User: What surface does this 67-residue minibinder cover on its target, a DUF4259 domain-containing protein from Bacillota?

Target: MGTWNAGIFDDDIALDIKAEFDDALAEGMTVKEATKQILESFEDVLEDDEESPIVYLALAALQLEKGEIQKNIKKKALQIIESEQGMERWEEAGAELLVQRKVILNELKRNLVQR

Starting binder: PISIPRIRRIARLIARLILLIVVKRRLRRLGLIGTKEGKRIRREYYRIYMRRYFYRAEFYLLYYYYN

Predicted complex (target, then binder):
């Protein structure tokens, strides 16, 4: 229901983060300010180890898109990818979807390492 | 004048607050605060209701500020 494919933004929470991030920038916030607002707004989601990867991976992808990746966001996203935290949802959906998710996350990892 | 992006941000805040209240009341009634099952219910509620609460809040804010 709330997750429909393997992409970083193929999830309702990730889409809400993107929308809030984009709206914050449209109001004139910096990438750093928008990120801080999202971390505060999604604090309840961040407290859930099964859901917190969605927040950090979305923020990492958004910051990369803007060319302004923050060290703490990069570090957290890399930790999540390397430990395979929060993969249960895609694993339960089937092997094909899980493989696609891993490919997408490895691509994100490669982009994060390149700076 | 208030911008559309700001209205959407306020609507998301309102929707999250409503969801938190609804979920906390249900979990307290069931004795599930802080449990694994309580977290599962909270995740399910977000996915079912968050968008509905957001659109309702957004609609009322747009009506209030632009009518």
């Amino acid at each position: 229901m709330g997750t429909w494919n393997a992409g970083i933004f193929d999830d309702d929470i990730a889409l809400d983060i993107k929308a809030e991030f984009d709206d914050a920038l449209a109001e004139g916030m910096t990438v750093k300010e928008a990120t801080k607002q999202i971390l505060e707004s999604f604090e309840d989601v961040l407290e859930d180890d099964e859901e917190s990867p969605i927040v950090y991976l979305a923020l990492a992808a958004l910051q990369l898109e803007k060319g302004e990746i923050q060290k703490n966001i990069k570090k957290k996203a890399l930790q999540i990818i390397e430990s395979e935290q929060g993969m249960e949802r895609w694993e339960e959906a089937g092997a094909e979807l899980l493989v696609q998710r891993k490919v997408i996350l490895n691509e994100l990892k490669r982009n994060l390492v390149q700076r | 004048p208030i911008s559309i992006p700001r209205i959407r941000r306020i609507a998301r805040l309102i929707a999250r607050l409503i969801l938190l209240i609804v979920v906390k009341r249900r979990l307290r009634r069931l004795g599930l605060i802080g449990t694994k099952e309580g977290k599962r219910i909270r995740r399910e509620y977000y996915r079912i209701y968050m968008r509905r609460y957001f659109y309702r809040a957004e609609f009322y804010l747009l009506y209030y500020y632009y009518n």

Reply: It covers a largely helical surface rich in acidic side chains. From the binder's first helix, Arg8 and Arg12 form salt bridges with target Asp23, Arg9 with Glu27, and Arg16 with Glu20. From its second, Arg43, Arg47 and Arg51 meet other carboxylates, while Tyr46 rests on target Ile13 and hydrogen-bonds to Asp16. Every structure and outcome here is computed rather than measured.

User: What do Pro5Arg and Arg47Ser do to the binder?

Reply: This mutant ranks worse than the start. Arg5 gains a salt bridge to target Asp23 as binder Arg8 loses its own. Ser47 hydrogen-bonds to target Asp12 but gives up bridges to Asp11 and Glu51, so the lost charge pairs may outweigh the gains.

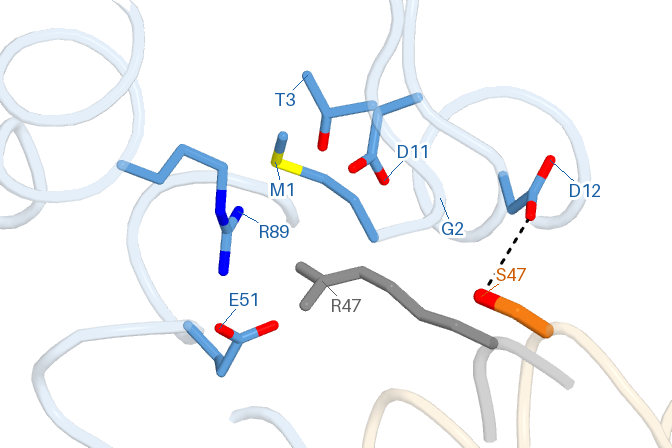
Arg47Ser, with the old side chain gray, the new one orange, and target residues including Asp11, Asp12 and Glu51 blue. Only one of the repeated predictions is pictured each time, with dashes for its possible hydrogen bonds; the discussion ignores those that don't recur across predictions.

User: How about Ser3Ile, Arg6Gln and Arg9Gly?

Reply: They are predicted to be very damaging, and no reliable binding arrangement emerges. Both arginines lie against target Glu27 in the starting design, and Arg9 also hydrogen-bonds to target Gln37. Glycine cannot replace those contacts and may also loosen the helix.

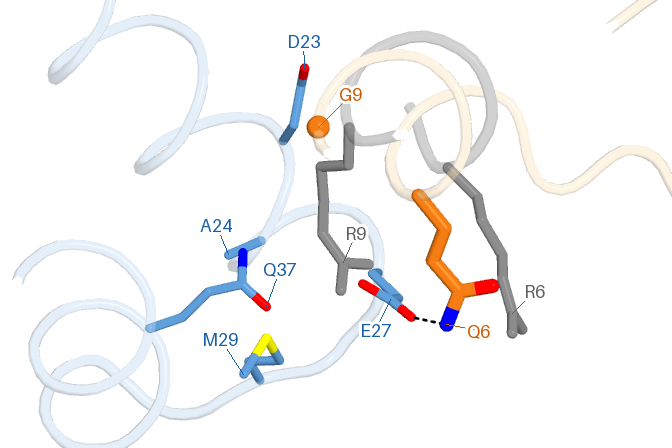
Arg9Gly and Arg6Gln near target Asp23, Glu27 and Gln37.

User: And Arg9Asn, Arg12Ser and Arg43His?

Reply: Predicted affinity is far lower, with the binder's placement uncertain. The arginines bridge to target Glu27, Asp23 and Asp48, respectively. Their shorter, mostly neutral replacements probably weaken the attraction along both helices.

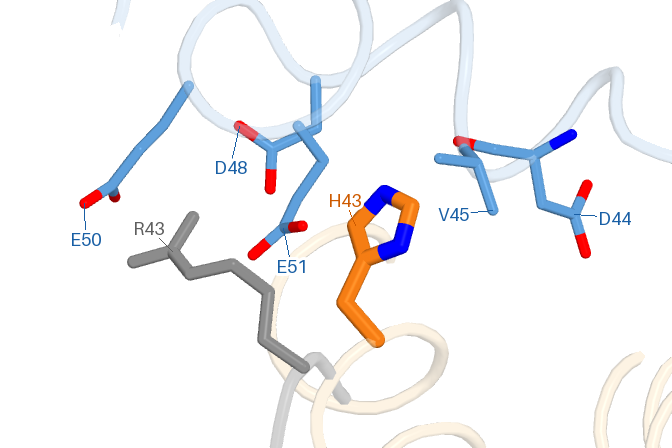
Arg43His beside target Asp48, Glu50 and Glu51.

User: What happens with Leu20Phe, Lys24Arg and Lys39Arg?

Reply: This mutant outperforms the start in silico and becomes the current lead. The old residues make little or no target contact. With the binder shifted, Phe20 lies against target Phe42, Asp44 and Val45, and Arg24 bridges to target Asp44. Arg39 pairs with target Asp48 and touches Glu50 and Glu51. Both the added packing and arginine's broad charged tip plausibly contribute.

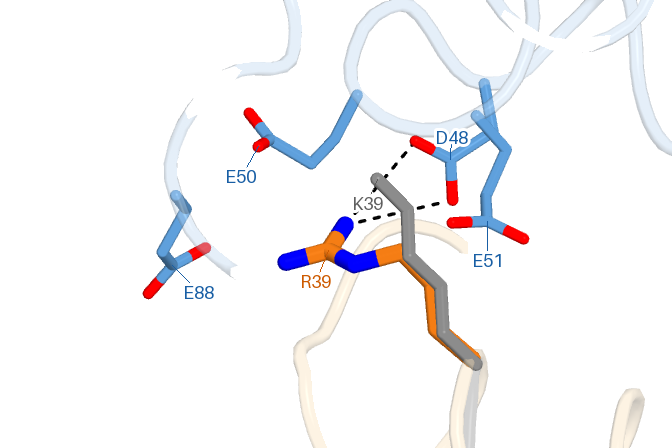
Lys39Arg near target Asp48, Glu50, Glu51 and Glu88, with the old binder overlaid on the new pose.

User: On that lead, what about Phe20Gln, Gly34Lys and Tyr46His?

Reply: The combination is expected to hurt. Gln20 keeps only target Asp44, while His46 retains the hydrogen bond to target Asp16 but leaves Ile13 and Phe42. Lys34 reaches target Glu47, apparently too little to compensate.

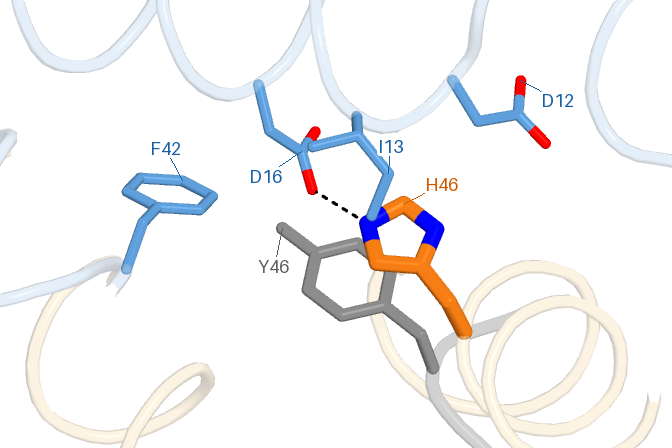
Tyr46His among target Asp12, Ile13, Asp16 and Phe42.

User: What comes of Arg6Gly, Arg47Ala and Glu58Tyr?

Reply: They are predicted to be advantageous, and all three enter the current lead. The contacts do not clearly explain why: Gly6 gives up a salt bridge to target Glu27, position 47 only grazes the target before and after, and position 58 has no lasting contact. Small adjustments may matter, since binder Ser3 now hydrogen-bonds to target Glu27 and binder Pro5 returns to target Asp23 and Ala26.

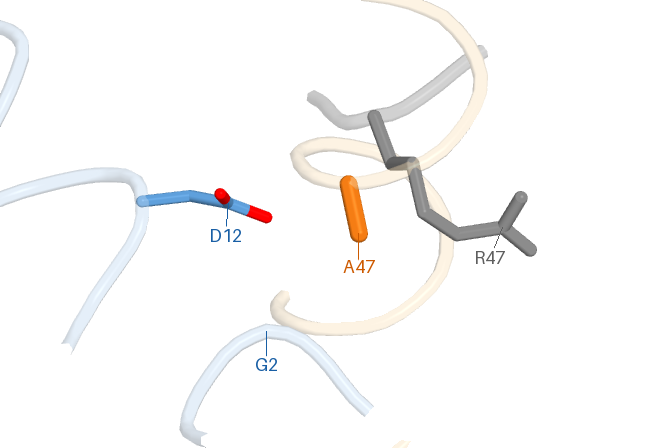
Arg47Ala near target Gly2 and Asp12.

User: How do Ser3Lys and Pro5Trp fare?

Reply: They rank far worse, yielding no dependable pose. Both residues that have just settled against target Asp23, Ala26 and Glu27 are replaced. Tryptophan may be too bulky there, and extra positive charge does not appear sufficient.

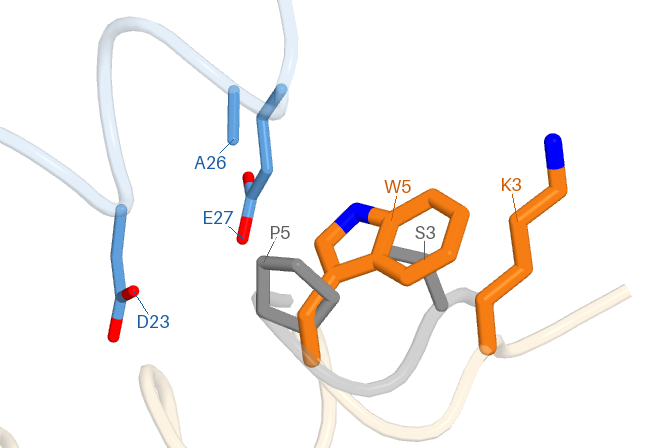
Pro5Trp and Ser3Lys beside target Asp23, Ala26 and Glu27.

User: What about Gly6Arg, Arg24Lys and Arg39Lys?

Reply: This mutant underperforms the current lead in silico. Arg6 recovers its bridge to target Glu27, and Lys24 keeps the one to Asp44. Lys39 still pairs with target Asp48 but loses Glu50, Glu51 and Glu88, suggesting that lysine spans this acidic cluster less well despite its equal charge.

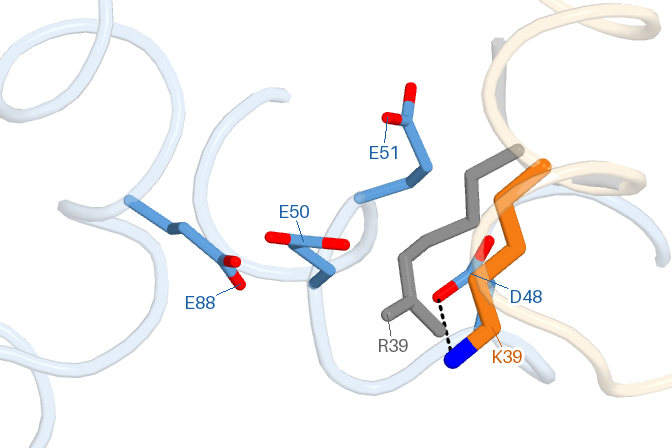
Arg39Lys with target Asp48, Glu50, Glu51 and Glu88.

User: Suppose Arg24Lys and Arg39Lys come with Ala47Arg instead?

Reply: Predicted affinity is lower than the current lead's. Both lysines largely disengage. Arg47 gains bridges to target Asp11 and Glu51, but it also approaches the target's Arg89, whose like charge may offset the benefit.

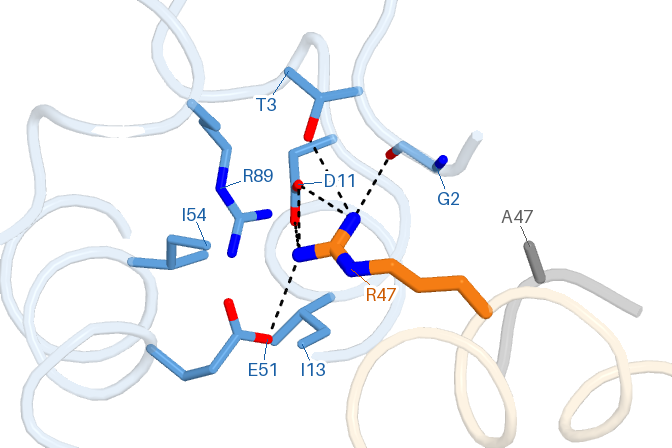
Ala47Arg near target Gly2, Asp11, Glu51 and Arg89.

User: And Gly6Ala, Ala47Asp and Arg51Tyr?

Reply: These are expected to hurt badly, and the binder cannot be placed with confidence. None of the old residues has much target contact, so the cause is unclear. Adding a carboxylate and removing an arginine may reduce the overall attraction to this acidic surface.

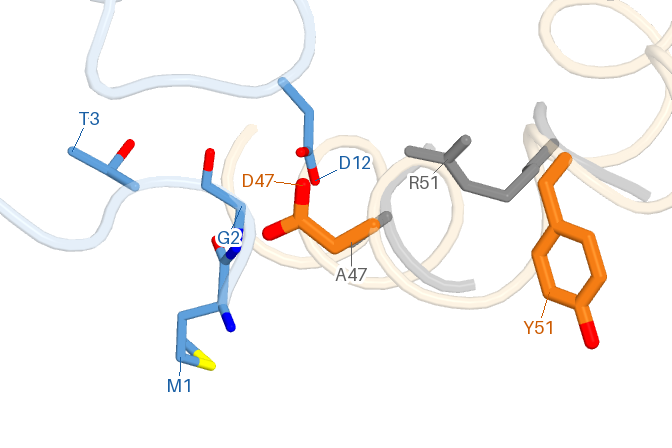
Ala47Asp and Arg51Tyr overlaid on the earlier pose, near target Gly2, Thr3 and Asp12.

User: What do Gly6Tyr and Arg39Asp give?

Reply: The mutant ranks far worse. It adopts a different pose in which neither new residue holds a target contact. Asp39 would put a negative charge among target Asp48, Glu50, Glu51 and Glu88, making repulsion a likely cause, although Tyr6 may contribute.

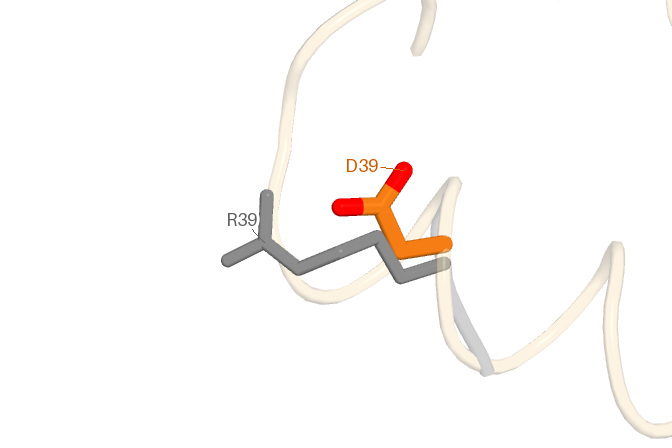
Arg39Asp with the old binder overlaid on the new pose and no target residue near enough to draw.

User: How about Arg8Ala, Lys36Ile and Tyr46Phe?

Reply: Together they are predicted to be severely damaging, leaving no convincing complex. In the current lead, Arg8 bridges to target Asp23, Lys36 to target Glu88 and Glu92, and Tyr46 hydrogen-bonds to target Asp16. Each replacement lacks the polar group needed, but their shares of the loss cannot be separated.

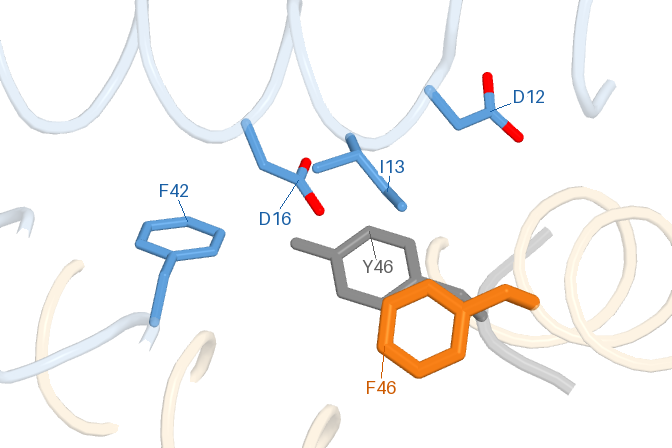
Tyr46Phe beside target Asp12, Ile13, Asp16 and Phe42.

User: What follows from Arg9Val, Phe20Lys and Arg39Lys?

Reply: Predicted affinity is much lower. Val9 touches only target Asp23, losing the bridge to Glu20 and the hydrogen bond to Gln37. Lys20 keeps only target Asp44, and Lys39 only target Asp48. The interface seems to thin in several places at once.

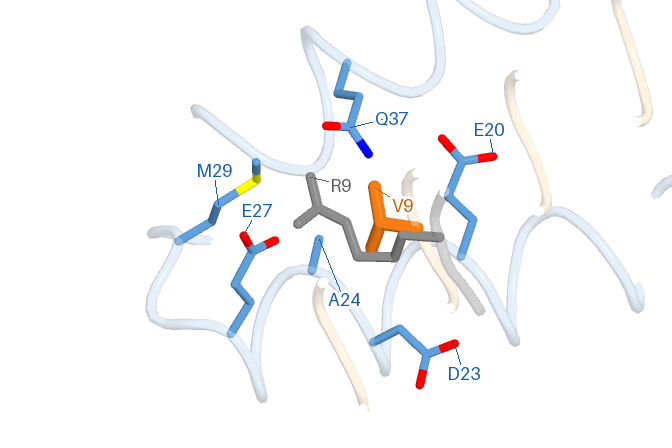
Arg9Val near target Glu20, Asp23, Ala24 and Gln37.

User: And Ala47Arg with Met50Ser?

Reply: The pair underperforms by a wide margin in silico, with no trustworthy pose. Both old residues merely brush the target, so their contacts do not account for the drop.

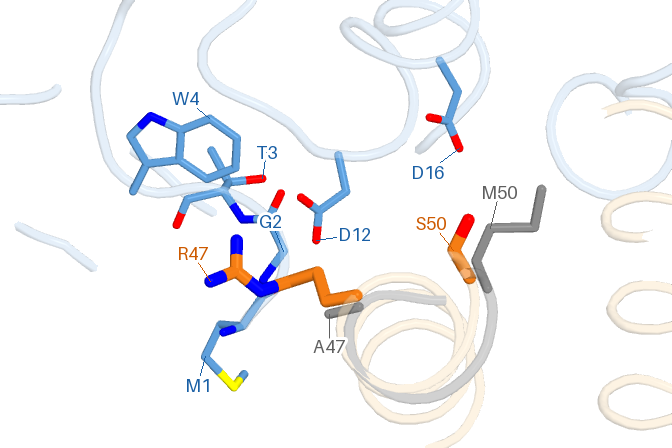
Ala47Arg and Met50Ser overlaid on the earlier pose, near target Gly2, Asp12 and Asp16.

User: What about Leu13Ser and Phe20Lys?

Reply: This mutant ranks better and becomes the current lead. Position 13 has little contact either way. Lys20 leaves target Phe42 and Val45 but stays against Asp44 and hydrogen-bonds to the backbone of Ser41. Binder Arg16 gains a bridge to target Asp44 as binder Arg24 loses one. Lysine may suit this acidic edge, and the earlier Phe20Lys mutant may have suffered from its accompanying mutations, though Lys20 is never tested alone.

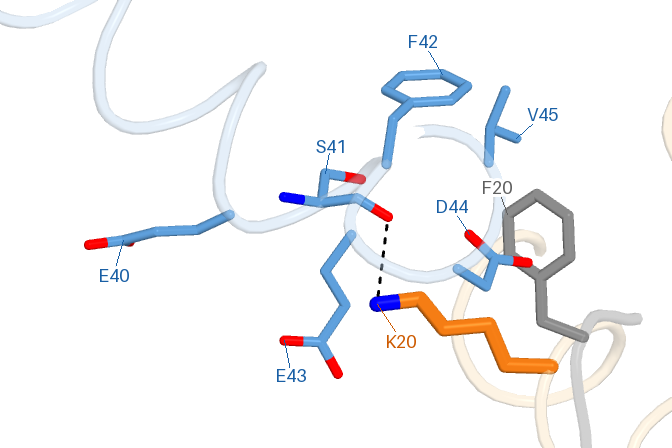
Phe20Lys beside target Ser41, Phe42, Asp44 and Val45.

User: How do Arg8Glu, Arg39Lys and Tyr46Arg fare?

Reply: They are expected to hurt greatly, and no reliable pose appears. Glu8 would face the like charge of target Asp23, Lys39 may cover less of its acidic cluster, and Arg46 removes the ring resting on target Ile13 and Phe42.

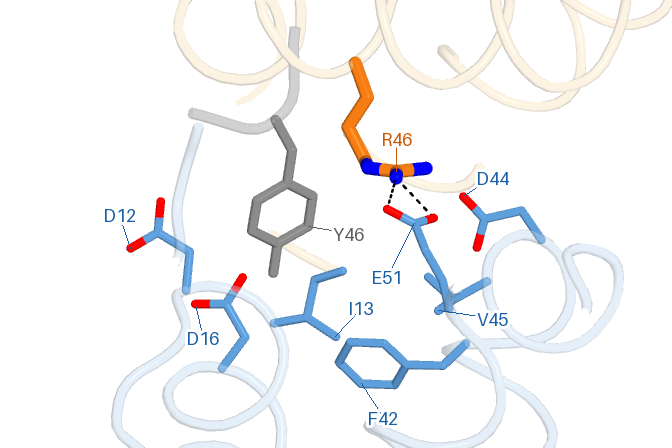
Tyr46Arg among target Asp12, Ile13, Asp16 and Phe42.

User: Which design is best overall, and what does this target want?

Reply: The lead carrying Arg6Gly, Leu13Ser, Leu20Lys, Lys24Arg, Lys39Arg, Arg47Ala and Glu58Tyr ranks far better than the start, with a confidently predicted interface.

Best design: PISIPGIRRIARSIARLILKIVVRRRLRRLGLIGTKEGRRIRREYYAIYMRRYFYRAYFYLLYYYYN

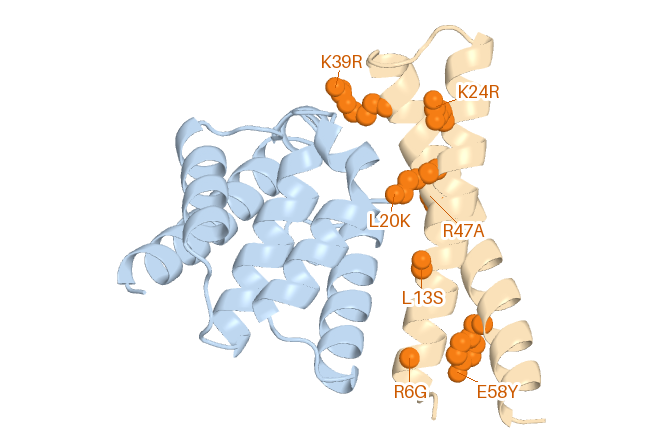
The whole final complex, with the target pale blue, the binder pale orange, and side chains that differ from the start as orange spheres.

The predictions favor long, positive side chains placed against the target's carboxylates. On the binder's first helix, Arg8, Arg9 and Arg12 cover target Glu20, Asp23 and Glu27, while Arg16 and Lys20 meet target Ser41 and Asp44. Phenylalanine at binder position 20 also appears in an improved design. Compact Pro5 fits against target Asp23 and Ala26.

On the second helix, Lys36 pairs with target Glu88 and Glu92, Arg39 with Asp48, Arg42 with Asp44, and Arg43 with Asp11, Asp12 and Glu51. Binder Tyr46 supplies both a ring for target Ile13 and Phe42 and a hydroxyl for Asp16.

Because the mutations come in groups, preferences at single positions remain inferences. The predictions favor keeping arginine at binder positions 9 and 39, tyrosine at 46 and, in the shifted pose, small residues at 6 and 47. They argue against bulk at 5, shortening the interface arginines, and acidic side chains at 8, 39 or 47.